Side-chain replacements in a minibinder against a zinc-finger domain-containing protein

The target was a zinc-finger domain-containing protein from Actinomycetes.

Target sequence: MSSLYEFLQVDPRDPGCDEAMAVLHVYAERIIADPAAAGRLFPGVTAHLQSCGPCGVDLAGLMELLRSVDME

Starting binder sequence: SKKKERIVAITARIMERKIFSHAKFYTKKLQAKGLSPKEVERRVNAFIARMMKEKDEIIEEFKRDEGDLREAAIKHYKKLRRLIRKNQ

The two are predicted to dock like this:
Amino acid sequence: MSSLYEFLQVDPRDPGCDEAMAVLHVYAERIIADPAAAGRLFPGVTAHLQSCGPCGVDLAGLMELLRSVDME
Amino acid sequence: SKKKERIVAITARIMERKIFSHAKFYTKKLQAKGLSPKEVERRVNAFIARMMKEKDEIIEEFKRDEGDLREAAIKHYKKLRRLIRKNQ
């Protein structure tokens, strides 16, 4: 099951979405509260998101999830 | 509870979106390898079917998770990501 490993999902310079995912929920919270701060605090994640479609989809989903959980 | 039901539904929709997003990249890889359109379709459909079944199982686990809602939602979402990478 290795045919779709790193090659299809992410830029070769990114060692994997696992590390990006570890901070994406913190990044999502920061983007919701203060987008400018997110770019300053997480420049690597910000750059990664410009070239990684799957992480972009993950971020959008996490933002929707966090906003929904935090309502009420 | 109504909140948990809503969050479970949102989580399931997000997981489905992730599966199809990854399937698009899998499609492109298979096309680049020169596989026929029929073979690409067969492999991509098998991947989607397998991941959708795994997603359903994860969602059932989430429904039974009595832990903190926020933590449970993130935990179960991460399970799908791991399964997609393992099965690719």
């Amino acid at each position: 099951m290795s045919s779709l490993y790193e090659f299809l999902q992410v830029d070769p310079r990114d060692p994997g979405c696992d590390e990006a995912m570890a901070v994406l929920h913190v990044y999502a919270e920061r983007i919701i509260a203060d987008p400018a701060a997110a770019g300053r605090l997480f420049p690597g994640v910000t750059a990664h998101l410009q070239s990684c479609g799957p992480c972009g989809v993950d971020l959008a989903g996490l933002m929707e999830l966090l906003r929904s959980v935090d309502m009420e | 509870s109504k909140k948990k039901e809503r969050i479970v539904a949102i989580t399931a929709r997000i997981m489905e979106r992730k599966i199809f997003s990854h399937a698009k990249f899998y499609t492109k890889k298979l096309q680049a390898k020169g596989l026929s359109p029929k073979e690409v379709e067969r492999r991509v459909n098998a991947f989607i079917a397998r991941m959708m079944k795994e997603k359903d199982e994860i969602i059932e686990e989430f429904k039974r998770d009595e832990g903190d809602l926020r933590e449970a939602a993130i935990k179960h979402y991460k399970k799908l990501r791991r399964l997609i990478r393992k099965n690719q």

Every effect described here rests on how a structure prediction model rated the interface, so structures and outcomes alike were computed, not measured.

1. The first step, K3Y+R17M, was disfavored by the calculation. In the starting binder, K3 on helix 1 hydrogen-bonded to the backbone of target V69 and M71, while R17, farther along that helix, formed a salt bridge with target E64. With both positive charges gone, the model could not place the binder reliably, so there were no new contacts to interpret and neither replacement could be blamed alone. The starting sequence remained the working design.

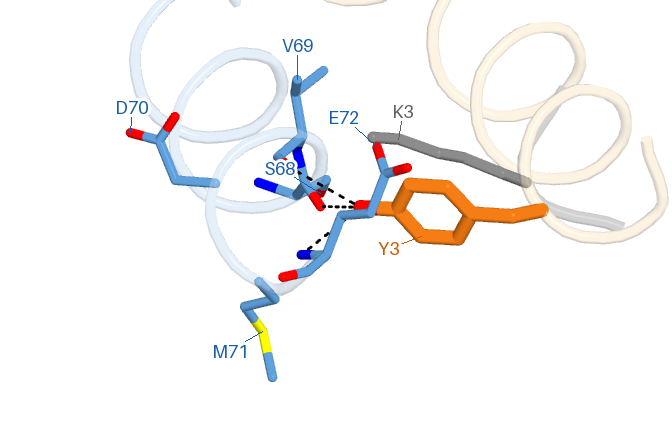
K3Y near target residues S68 through E72, with the old side chain in gray, the new one in orange and the target's residues in blue. Each close-up shows one of several predicted models, with close polar atoms joined by dashes; the text goes by what most predictions agree on, which may be fewer bonds.

2. K3R made the binder more likely to bind, by the model. Like the lysine, the arginine hydrogen-bonded to the backbone of target V69, but its other backbone partner was E72 instead of M71. Nearby, binder R6 and I7 settled against target E72, and binder I10 traded target E64 for S68. Arginine's broad tip donates hydrogen bonds in several directions, which may have suited the backbone where the target's last helix gave way to a loop. K3R entered the working design.

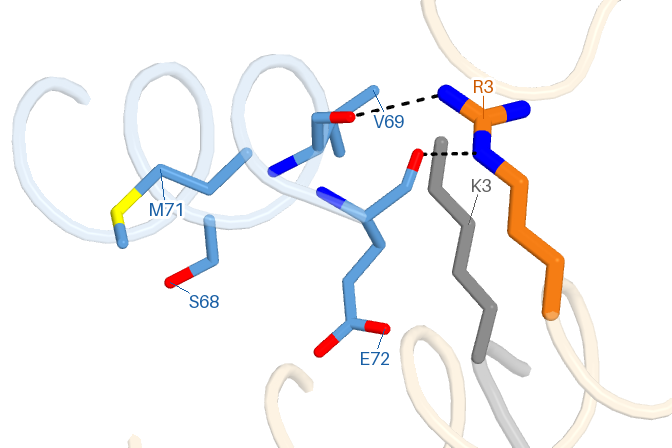
K3R beside target S68, V69, M71 and E72.

3. R70Q was expected to hurt a great deal. On binder helix 3, R70 had formed salt bridges with target E29 and D70 while lying against L66 and V69. Glutamine preserved those nonpolar contacts but offered the acids only a hydrogen bond to E29. Several helix 1 contacts gained in the previous step also disappeared. The likely lesson was that this acidic patch called for a positive charge, and R70 stayed.

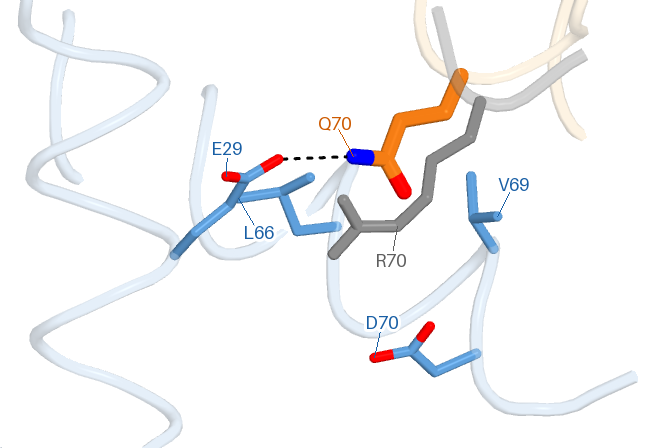
R70Q among target E29, L66, V69 and D70.

4. The calculation favored K18N+K78M. On helix 1, binder K18 had paired with target D58, whereas N18 rested against target V57. On helix 3, binder K78 had hydrogen-bonded to target H25, whereas M78 met target L24, a natural partner for a flexible, nonpolar side chain. A design could thus give up a salt bridge and still come out ahead, although the share of each replacement was unknown. Both were carried forward.

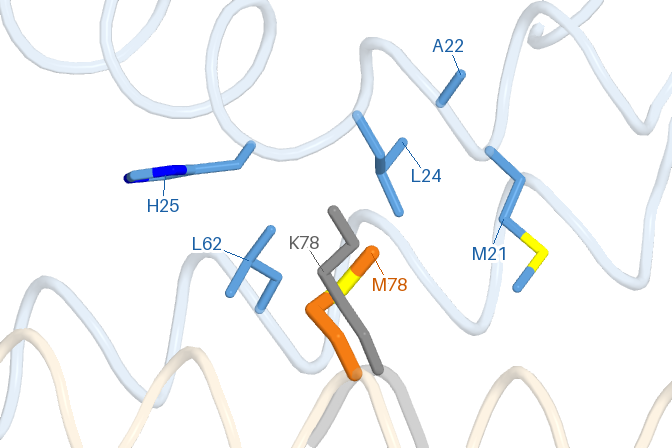
K78M with target M21, A22, L24, H25 and L62.

5. F25W made no appreciable difference to the prediction. Binder F25 covered target G53, P54 and V57 at the start of a helix, where glycine and proline offer a ring a surface to lie on. Tryptophan stayed over G53 and P54 but lost V57, so its larger ring reached no new partner. The working design kept phenylalanine.

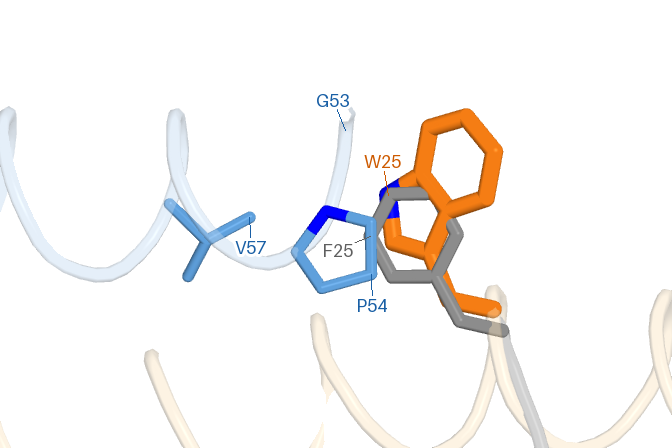
F25W next to target G53, P54 and V57.

6. With R3W, the binder was about as likely to bind as before, by the model. The arginine's hydrogen bonds to the backbone of target V69 and E72 gave way to tryptophan packing against S68, V69 and M71. Binder R6 and I7 also lost hold of target E72. New nonpolar contact may have roughly paid for what was lost, and the replacement was not adopted.

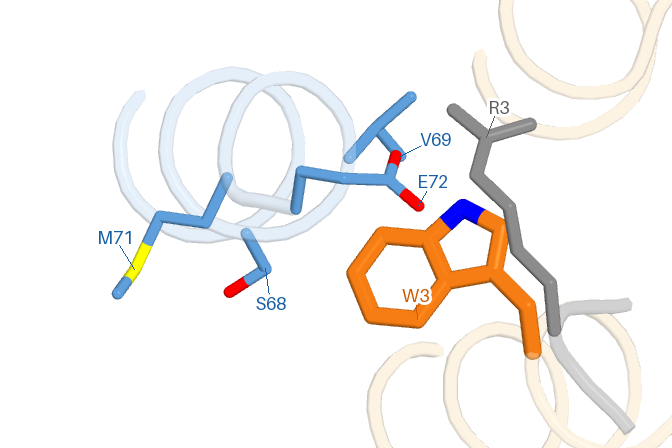
R3W alongside target S68, V69, M71 and E72.

7. F25L+M78I was neither favored nor disfavored. Binder L25 still touched target G53 and P54, and although it fell short of V57, binder H22 picked up that residue. At binder position 78, isoleucine leaned on target H25 where methionine had met L24. Both positions appeared to tolerate another hydrophobic shape, at least in this combination. The working design was left unchanged.

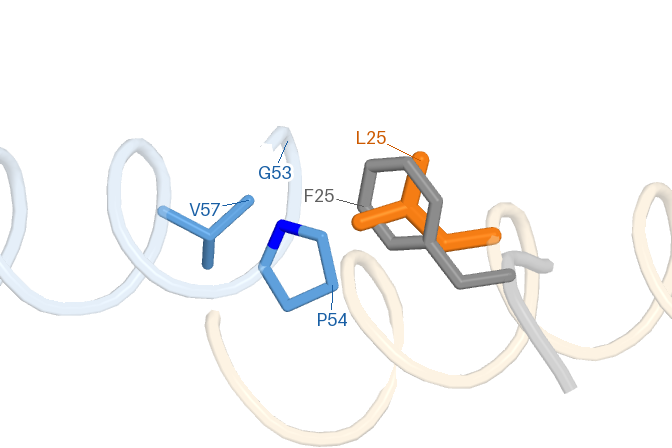
F25L with target G53, P54 and V57.

8. R6K was expected neither to help nor to hurt. Lysine at this helix 1 position reproduced both the packing and the salt bridge that arginine had made with target E72. A long side chain with a positive tip seemed sufficient for that glutamate, whatever the shape of the tip. R6 was retained.

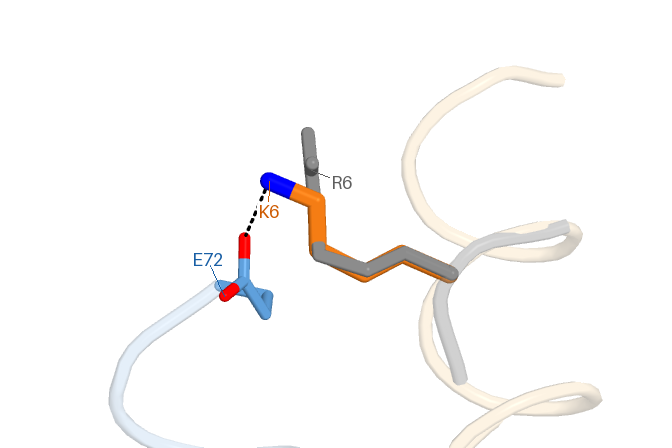
R6K beside target E72.

9. A46E+R85H left the prediction essentially where it was. Binder position 46, on helix 2, had no lasting contact with the target as either alanine or glutamate. On helix 3, binder R85 had formed a salt bridge with target D18 and touched C17 and M21, while histidine hydrogen-bonded to D18 and stayed against M21. Binder R81 lost its hydrogen bond to the backbone of target M21. The pair showed no net cost or benefit and was set aside.

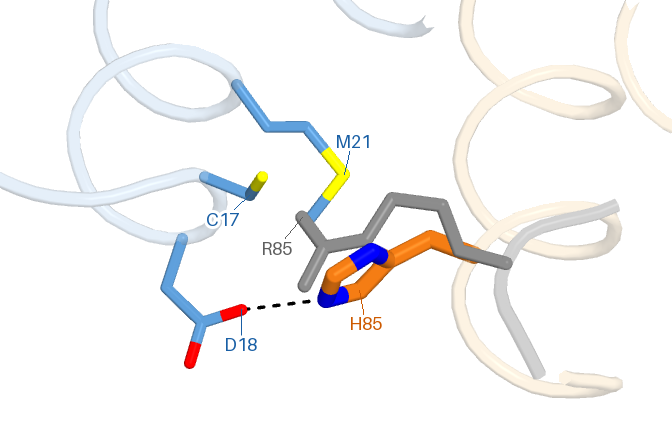
R85H near target C17, D18 and M21.

10. By the model, I10F+R70D made binding less likely. Binder F10 spread across target E64, L65 and S68, where isoleucine had reached only S68. Aspartate at binder position 70, however, lost the salt bridges to target E29 and D70 and put a negative charge close to the target's own D70. Several helix 1 contacts with target E72 went too. The charge reversal was the probable culprit, given R70Q, though this step did not separate the replacements. Neither was kept.

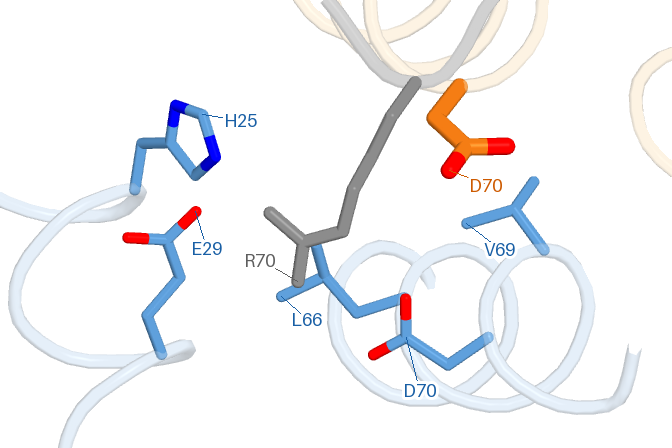
Binder R70D among target H25, E29, L66, V69 and D70.

11. The calculation disfavored R81Y+R85Y, both on helix 3. Binder Y81 preserved the arginine's hydrogen bond to the backbone of target M21 and its packing with M21, L24 and D58, but not its salt bridge to D58. Binder Y85 still touched target M21 and hydrogen-bonded to D58, having lost C17 and the salt bridge to D18. Leaving neither position positively charged beside these aspartates plausibly caused the decline, although the bulk of the rings could also have mattered. Both arginines stayed in the working design.

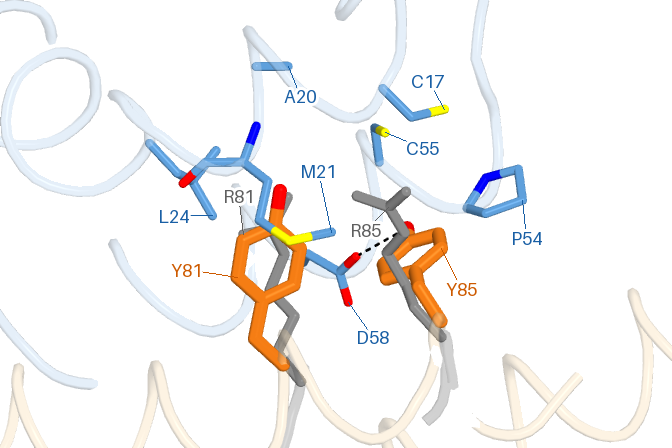
R81Y+R85Y with target C17, M21, L24, P54 and D58.

12. R85H on its own was neutral in the calculation. Histidine again turned the salt bridge with target D18 into a hydrogen bond, and this time it lacked the arginine's packing against both C17 and M21. The charge at binder position 85 therefore seemed dispensable in this setting, where binder R81 was still available to pair with target D58. The replacement was not taken up.

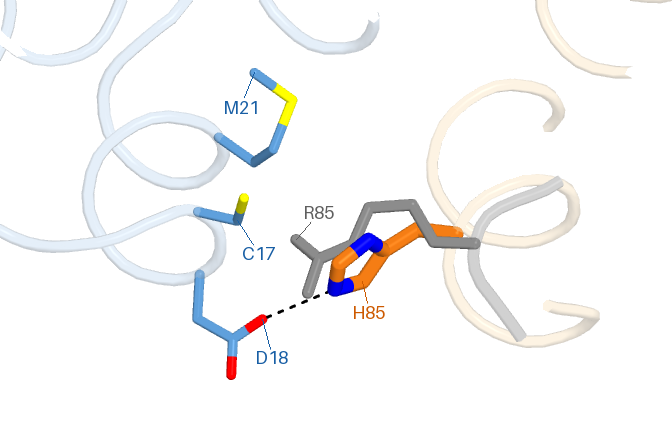
R85H beside target C17, D18 and M21.

13. S21D had no clear predicted effect. Serine and aspartate at this helix 1 position both lay against target V57. Elsewhere, binder T11 reached target L65, binder N18 hydrogen-bonded to target D58, and binder H22 touched target V57. The contacts did not explain why those additions brought no gain, and the working design kept S21.

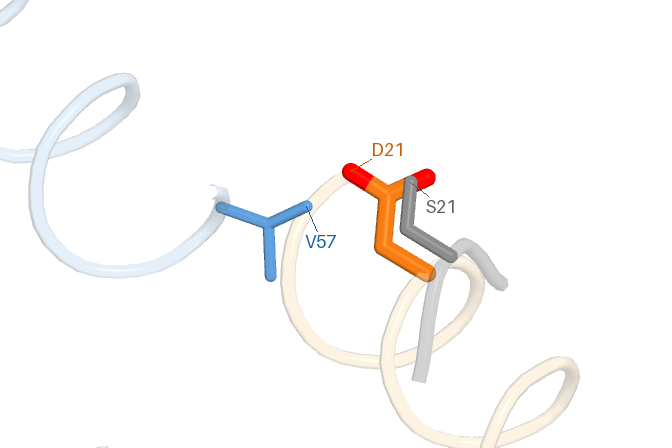
S21D next to target V57.

14. R81M was expected to help. Binder R81 had formed a salt bridge with target D58, touched M21 and L24, and hydrogen-bonded to the M21 backbone. Methionine merely rested against D58, but binder R85, one helical turn away, now took over the salt bridge to that aspartate and also reached target P54. One reading was that the neighboring arginines had crowded each other, and that a neutral, flexible residue at 81 let R85 find a better position. R81M joined the working design.

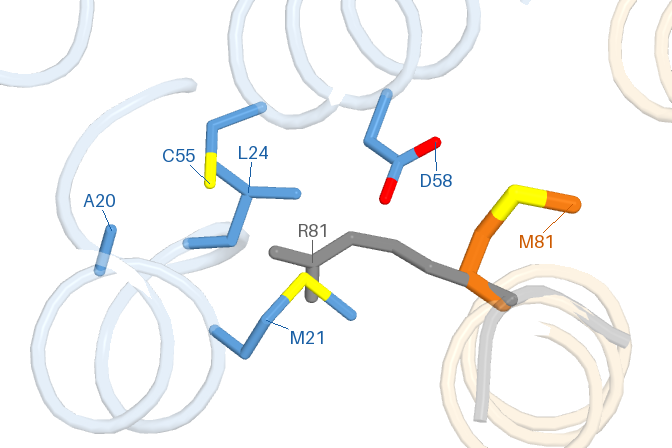
R81M among target A20, M21, L24, C55 and D58.

15. R85N left the binder less likely to bind, according to the model. The arginine had lain against target M21 and P54 and paired with D58, whereas the short, neutral asparagine made no persistent contact. Histidine had been tolerated here earlier, but it was a larger residue and had been tested with binder R81 present. With M81 in place, the reach and charge of R85 probably mattered more, and it was retained.

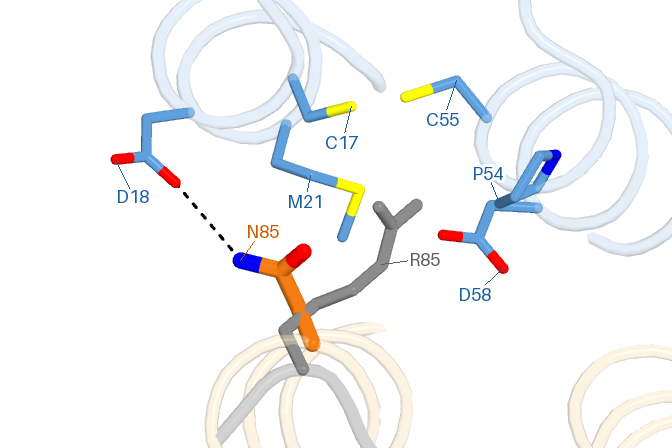
R85N with target D18, M21, P54 and D58.

16. The calculation was indifferent to I10M. Binder I10, on helix 1, sat against target S68, and methionine only grazed S68 and E64. Since loosening this contact cost nothing evident, position 10 seemed to bear little of the load. Isoleucine stayed.

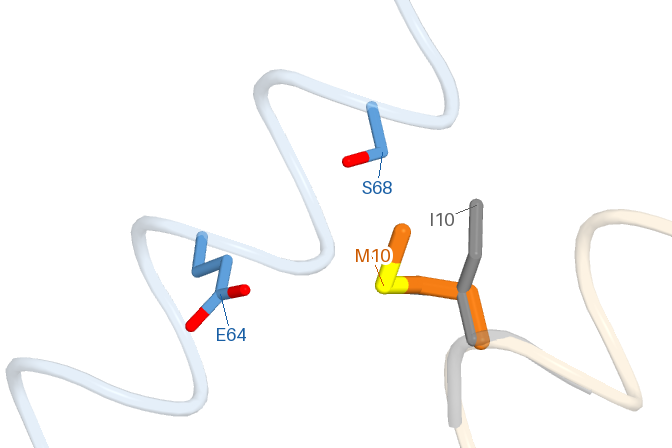
I10M near target E64 and S68.

17. R6M+F25V was expected to hurt. Binder M6 lost the arginine's salt bridge and packing with target E72, and binder R3 and I7 let go of that residue as well. Farther along helix 1, the smaller V25 reached only target P54, where phenylalanine had also covered G53 and V57. The helix thus lost contact at both ends of its binding face, and either loss or both could have been responsible. The pair was discarded.

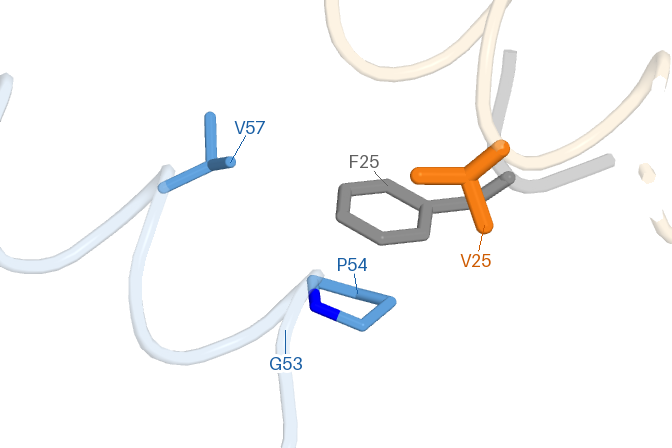
F25V beside target G53, P54 and V57.

18. R70K came out level with the working design in the calculation. Lysine held the salt bridge to target E29 and the packing against L66 and V69, losing the bridge to target D70. Set beside the glutamine and aspartate variants, this suggested that a positive charge on a long side chain mattered more than bridging both acids. The working design kept R70.

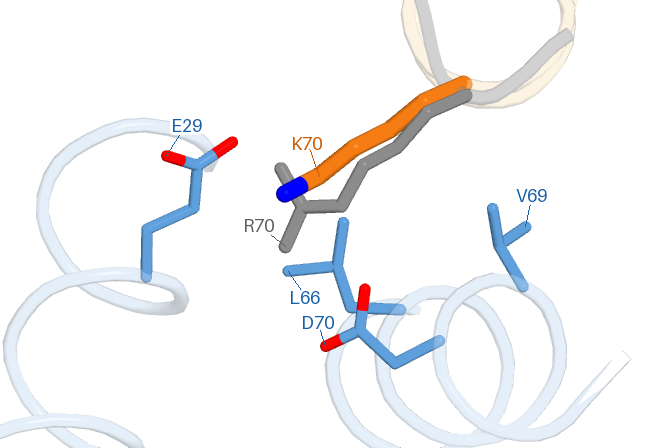
R70K among target E29, L66, V69 and D70.

The best design overall was the one reached in step 14. It carried K3R+K18N+K78M+R81M and was strongly favored over the start by the calculation, with a confidently predicted interface.

Final binder sequence: SKRKERIVAITARIMERNIFSHAKFYTKKLQAKGLSPKEVERRVNAFIARMMKEKDEIIEEFKRDEGDLREAAIKHYMKLMRLIRKNQ

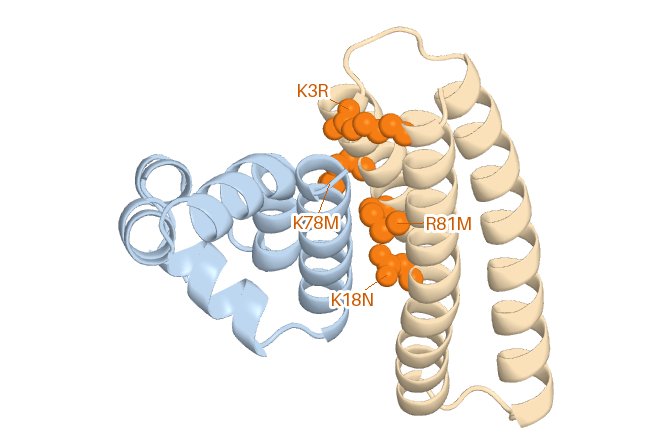
The whole final complex, with the target in pale blue, the binder in pale orange and the side chains that differ from the start as orange spheres.

Taken together, the predictions favored a binder that laid helices 1 and 3 over a nonpolar strip of the target and met the surrounding acids with positive charges. In the middle, binder I7, I14, A73, I74 and Y77 covered target G61, L62, L65, L66 and V69, although no step tested those binder positions. The clearest preferences were for a long, positive side chain at binder position 70, facing target E29 and D70, and for methionine at 81 with arginine at 85, facing target D58. Arginine was preferred to lysine at binder position 3, near the target's terminal backbone, with tryptophan doing about as well as arginine. Either arginine or lysine served at position 6, opposite target E72. Binder R13 and R17 paired with target E64, but neither was tested alone. Binder N18 and M78 were favored as a pair, and position 25 accepted sizeable hydrophobic residues over target G53 and P54.

The predictions argued against glutamine at binder position 70, probably against an acid there, and against a short, neutral residue at 85 once 81 was uncharged. They also disfavored K3Y+R17M, R81Y+R85Y and R6M+F25V, each of which removed a positive partner from a target acid. Not every salt bridge proved necessary, but the safer course by the model was to keep a positive side chain within reach of target E29, D58, E64 and E72.